# Side-chain replacements in a minibinder against a DUF6817 domain-containing protein

The target was a DUF6817 domain-containing protein from Alteromonadales.

Target sequence: MEIRKENLEERVEQLQSLGSDIEHINGTLTKHLLGTYHLLKSWDLSEELCLAGLFHAVYGSDPTRSRLLGVEKRAEVASMIGSRAEELVYMFCSCDKPKVIPKIGTKSPVTFVDRFTGEHAPFPEEFLNDFCELTIANDLDVARNKAVEQYHQDLLRMFKNMYPLVSEKTQTELDKLFAQFLP

Starting binder sequence: MRDLDIEVEPLEEEGLYRVTVRDDRGEEYVFDMYMSDEDVDRIARGDVGPIMIYLRSDIPIPARARFRRRR

All structures and binding outcomes described here were predicted by computation, and none was measured experimentally.

## M33A and I61S

Together, the binder replacements M33A and I61S were predicted to be beneficial. In strand 3, alanine packed against target P98 as methionine had, and the loop serine retained isoleucine's contact with target A147. Elsewhere, binder Y54 lost contact with target I101, and binder D47 no longer lay close to the like-charged target D154. Reduced repulsion may have helped, although neither replacement could be credited alone. This design became the incumbent.

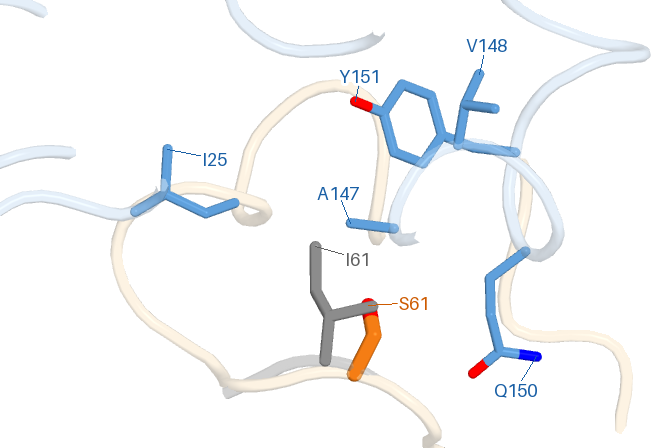
Binder I61S (old side chain gray, new orange) is shown with target I25, A147, V148, Q150 and Y151 (blue). Each close-up shows one of several predicted models, with close polar atoms joined by dashes; only those that persist from model to model count as bonds in the text.

## L16I and P62R

Adding L16I and P62R was predicted to be deleterious. In strand 2, isoleucine packed against target K99, which leucine had only grazed, while loop position 62 remained at the fringe of target Q150. Despite some new packing elsewhere, binder R56 left target Y151, the backbone hydrogen bond from binder A63 to target Q150 disappeared, and binder D47 again approached target D154. These costs may have outweighed the gains, and the incumbent stood.

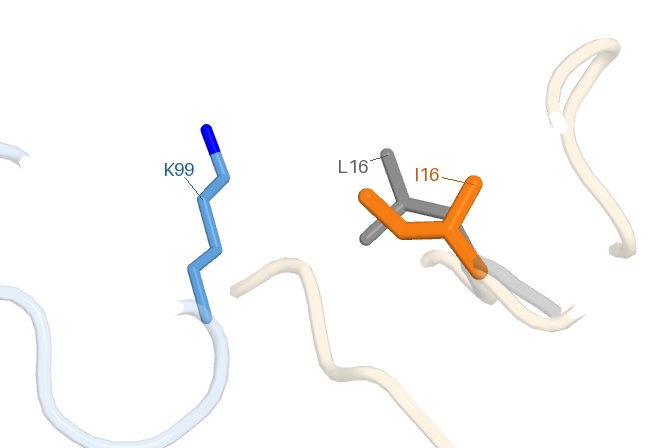
Binder L16I is shown beside target K99.

## L16I, E27K and P50K

A design combining L16I, E27K and P50K was predicted to be strongly deleterious and was discarded. In the incumbent, L16 had skimmed target K99, P50 in helix 2 had skimmed target D154, and E27 in strand 3 had lacked a stable partner. Although lysine could in principle pair with that aspartate, the variant could not be placed reliably, so contacts offered no explanation.

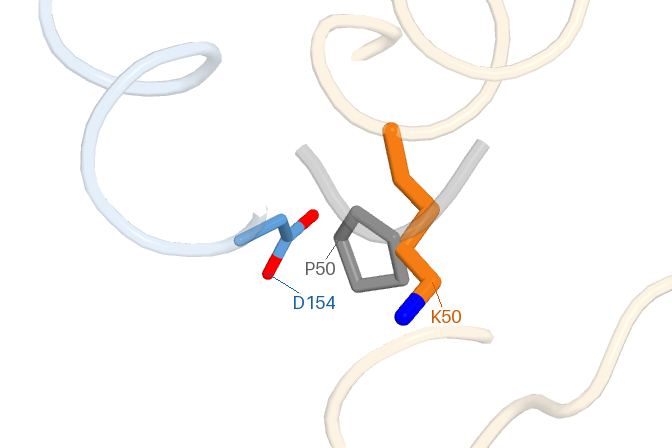
Binder P50K is shown with target D154.

## M52D, I53A and P62L

The prediction for M52D, I53A and P62L was strongly deleterious, and the incumbent was retained. No dependable binding pose emerged. Previously, M52 and I53 in helix 2 had both rested against target Y151, with I53 also meeting target D154, whereas loop residue P62 had only brushed target Q150. Exchanging two large hydrophobic side chains for a carboxylate and a methyl group plausibly undermined packing around the tyrosine.

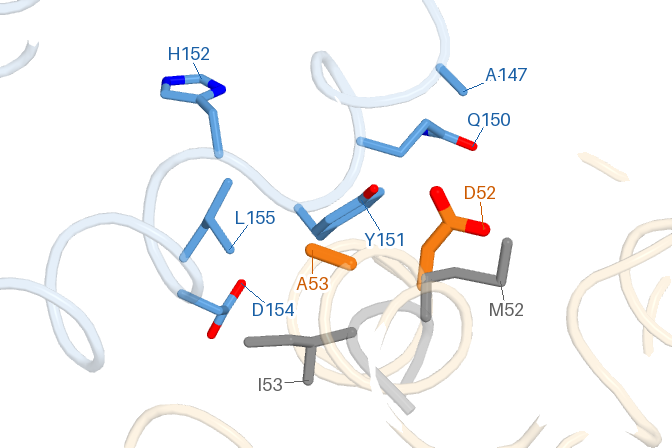
Binder I53A and M52D, overlaid on the incumbent's pose, appear with target Q150, Y151, D154 and L155.

## D39R and Y54I

D39R with Y54I was predicted to be strongly deleterious. In helix 1, D39 had formed a salt bridge with target R157 while lying near the like-charged target D154. Arginine gave up that bridge and scarcely reached the aspartate. In helix 2, Y54 had spanned target K97 and P98, but the smaller isoleucine met only P98. The binder shifted, also shedding contacts with target K99, Q150 and Y151, and neither replacement was kept.

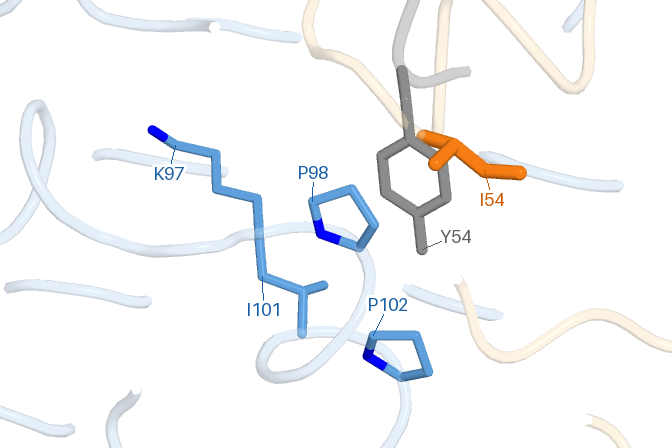
Binder Y54I is shown with target K97, P98, I101 and P102.

## R56P and S61I

Pairing R56P with the reversion S61I was predicted to be strongly deleterious, leaving the incumbent in place. R56 had formed a salt bridge with target D139 and lain against target Y151. In the altered pose, proline met target D62 instead, and loop position 61 exchanged its packing on target A147 for a glancing contact with D139. Proline lacks a backbone amide hydrogen and may have distorted helix 2.

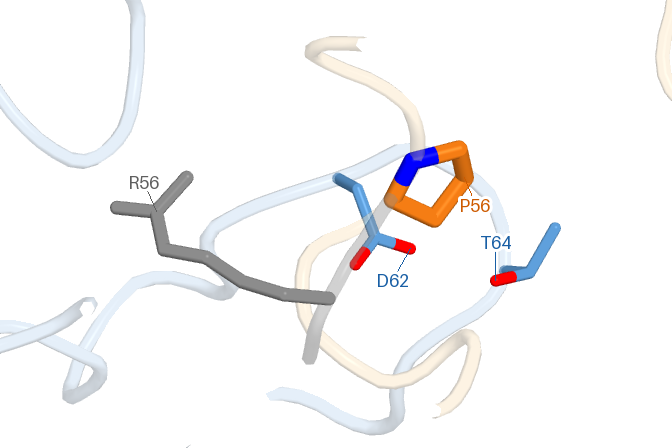
Binder R56P appears with target D62 and T64, with the incumbent overlaid on the variant's pose.

## E27R, F31Y and R56M

The combination of E27R, F31Y and R56M was predicted to be neutral. In strand 3, position 27 still had no steady partner, and tyrosine preserved phenylalanine's packing against target P98. M56 gave up the salt bridge to target D139 but settled among target V142, V148, Y151 and L155. This hydrophobic packing may have offset the loss of both that bridge and the one between binder D39 and target R157. The incumbent was not replaced.

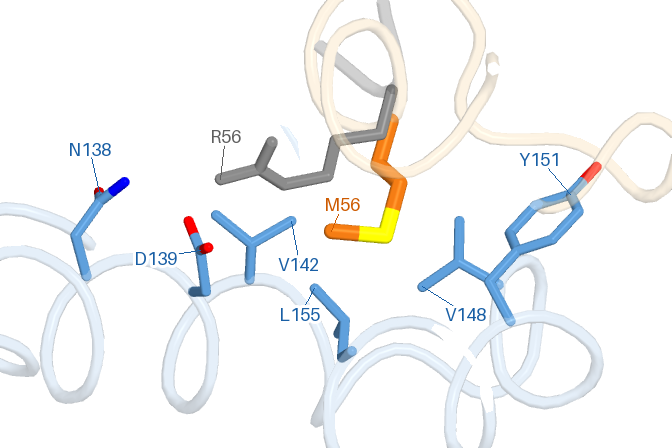
Binder R56M is shown among target N138, D139, V142, V148, Y151 and L155.

## Y34K and S57D

Y34K and S57D were jointly predicted to be strongly deleterious and were dropped. Y34 in strand 3 had made a backbone hydrogen bond with target P98 and packed against target K99, P102 and K103, while S57 in helix 2 had lightly touched target H24. A lysine beside two target lysines could have been repelled, but without a trustworthy pose this remained conjecture.

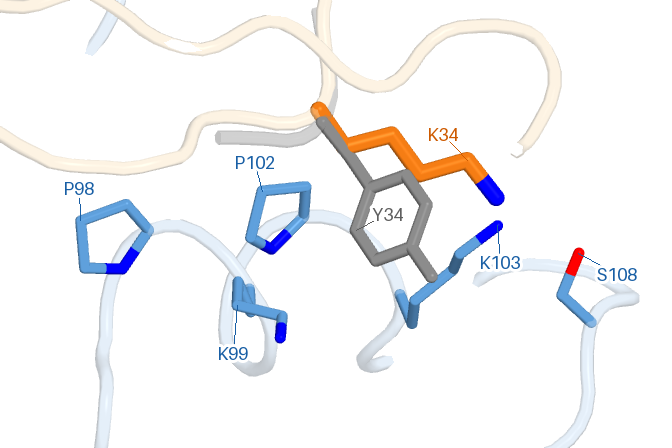
Binder Y34K, overlaid on the incumbent's pose, appears with target P98, K99, P102 and K103.

## A33E, R42E and D47Q

For A33E, R42E and D47Q, the predicted effect was strongly deleterious, and the incumbent remained. The variant had no reliable placement. Beforehand, A33 had packed against target P98, R42 in helix 1 had formed a salt bridge with target D154, and loop residue D47 had grazed target Q150. E33 may have suited the nonpolar proline ring poorly, and E42 may have been repelled by target D154 despite the nearby target R157.

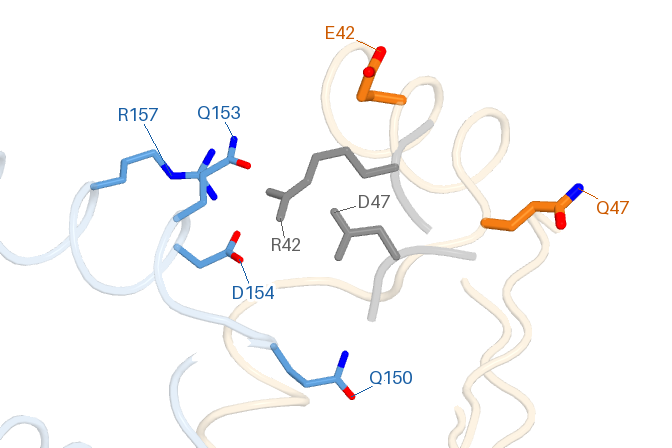
Binder R42E and D47Q, overlaid on the incumbent's pose, appear with target Q150, Q153, D154 and R157.

## L16K, A33E and M52L

The design bearing L16K, A33E and M52L was predicted to be strongly deleterious and was set aside. The original residues had, respectively, brushed target K99 and packed against target P98 and Y151, but the new pose was too uncertain to interpret. Both designs containing A33E had now lacked a clear pose, which suggested, without isolating the effect, that a carboxylate beside target P98 was unfavorable.

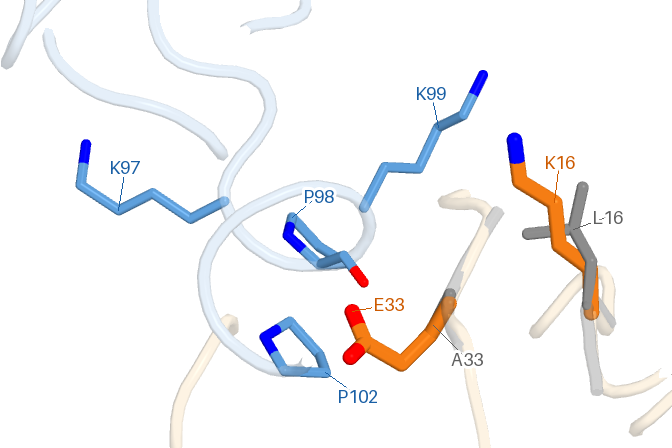
Binder A33E and L16K, overlaid on the incumbent's pose, appear with target K97, P98, K99 and P102.

## Y34W and I53V

Introducing Y34W and I53V was predicted to be strongly deleterious. Tryptophan retained tyrosine's contacts and added a hydrogen bond to the backbone of target K99. The shorter valine stayed against target D154 but exchanged target Y151 for L155. Reduced packing on that tyrosine may have mattered, although the contacts did not account for so large a penalty. The incumbent was kept.

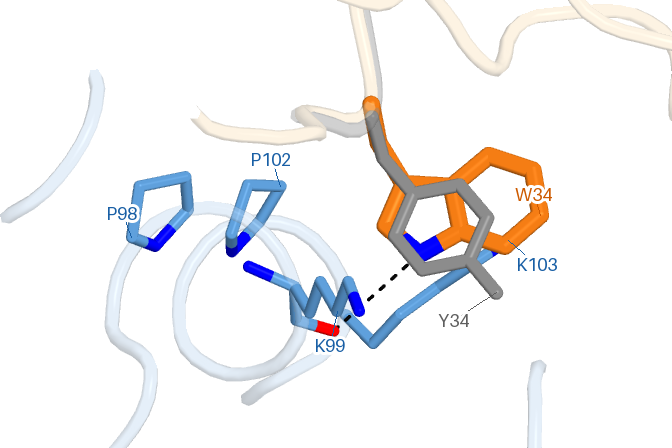
Binder Y34W is shown with target P98, K99, P102 and K103.

## M52I, L55I and A63V

M52I, L55I and A63V were predicted to be strongly deleterious as a set and were not adopted. In a displaced pose, I52 still met target Y151, but position 55 lost its faint contact with target P63. In strand 4, position 63 lost its backbone hydrogen bond to target Q150 and merely skimmed Y151. Two additional β-branched residues, which generally favor helices less, may have disturbed helix 2.

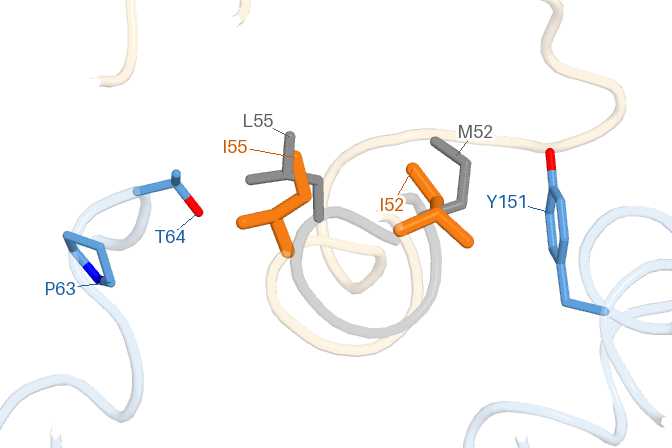
Binder M52I and L55I are shown with target P63, T64 and Y151.

## T20R, S36T and I59L

The combination of T20R, S36T and I59L was predicted to be beneficial and became the new incumbent. Position 20 in strand 2 and loop position 59 had no persistent target contact before or after, while loop residue T36 newly grazed target R157. Elsewhere, binder V48 gained packing against target Q150, and binder G49 formed a backbone-to-backbone hydrogen bond with it. The benefit may therefore have been indirect, through better seating of helix 2, and could not be assigned to one replacement.

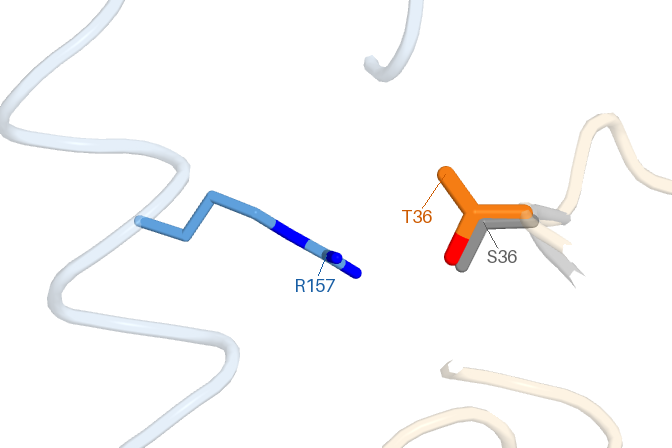
Binder S36T is shown beside target R157.

## R56M and A63F

R56M together with A63F was predicted to be deleterious. Methionine again traded the salt bridge with target D139 for hydrophobic packing, while F63 met target V148 and lost alanine's backbone hydrogen bond to target Q150. The binder moved, gaining hydrogen bonds to target H24 and I25 but losing its bridge to target R157 and its packing on Q150. Because R56M had appeared in a neutral design, A63F was the likelier cause, although the backgrounds differed. The incumbent stood.

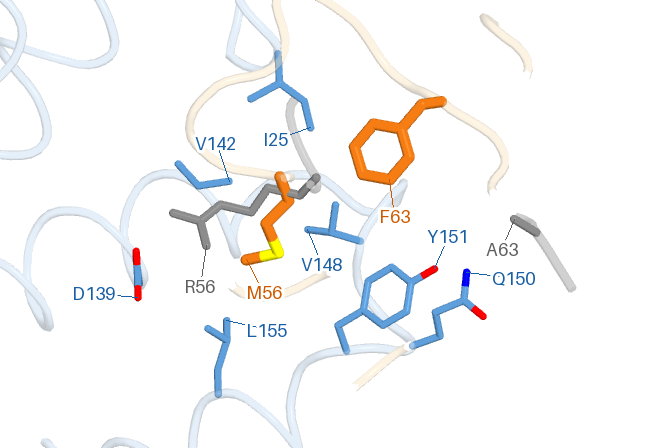
Binder R56M and A63F are shown with target I25, D139, V142, V148, Q150, Y151 and L155.

## I43V, V48A and M52I

A strongly deleterious effect was predicted for I43V, V48A and M52I, and none was retained. Position 43 in helix 1 made no lasting target contact in either form. In helix 2, the smaller A48 lost valine's packing against target Q150, while I52 stayed on target Y151. The pose changed, breaking the hydrogen bond from binder G49 to target Q150 and drawing binder I53 and R56 off target Y151. Looser engagement of this target loop plausibly explained the outcome.

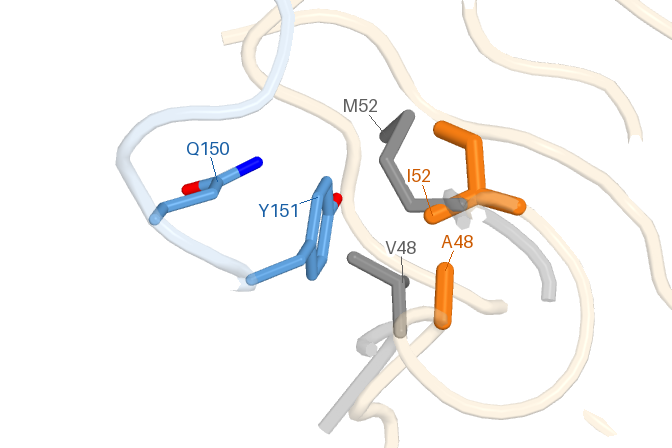
Binder M52I and V48A are shown with target Q150 and Y151.

## The resulting binder and the target's preferences

The best design overall carried M33A, I61S, T20R, S36T and I59L. It was predicted to improve on the starting binder, and its interface was modelled with confidence.

Final binder sequence: MRDLDIEVEPLEEEGLYRVRVRDDRGEEYVFDAYMTDEDVDRIARGDVGPIMIYLRSDLPSPARARFRRRR

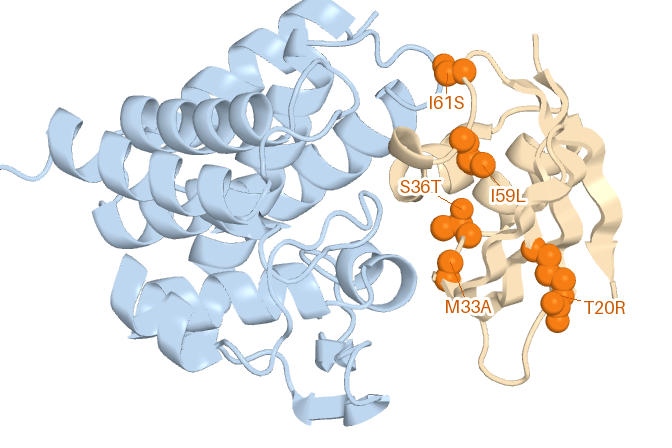
The whole complex is shown with the target in pale blue, the binder in pale orange and side chains differing from the start as orange spheres.

Because every design changed several residues, preferences at single positions remained inferences. Along the target helix from K97 to K103, the predictions favored a binder with an aromatic residue at 31, a small nonpolar residue at 33, and tyrosines at 34 and 54. At the target loop bearing Q150 and Y151, they favored hydrophobic binder residues V48, M52 and I53, supported by backbone hydrogen bonds from G49 and A63. Binder D39 and R42 supplied complementary charges for target R157 and D154, while binder position 56 appeared to accept either arginine for target D139 or, in one background, methionine for the adjacent hydrophobic patch.

The predictions disfavored designs that placed charge at binder positions 33 or 34, reversed it at 39 or 42, shortened 48, 53 or 54, replaced M52, enlarged A63, or put proline at 56. Overall, they favored preserving the packing around target P98 and Y151 and the hydrogen bonding to target Q150, since extra contacts elsewhere did not reliably improve predicted binding.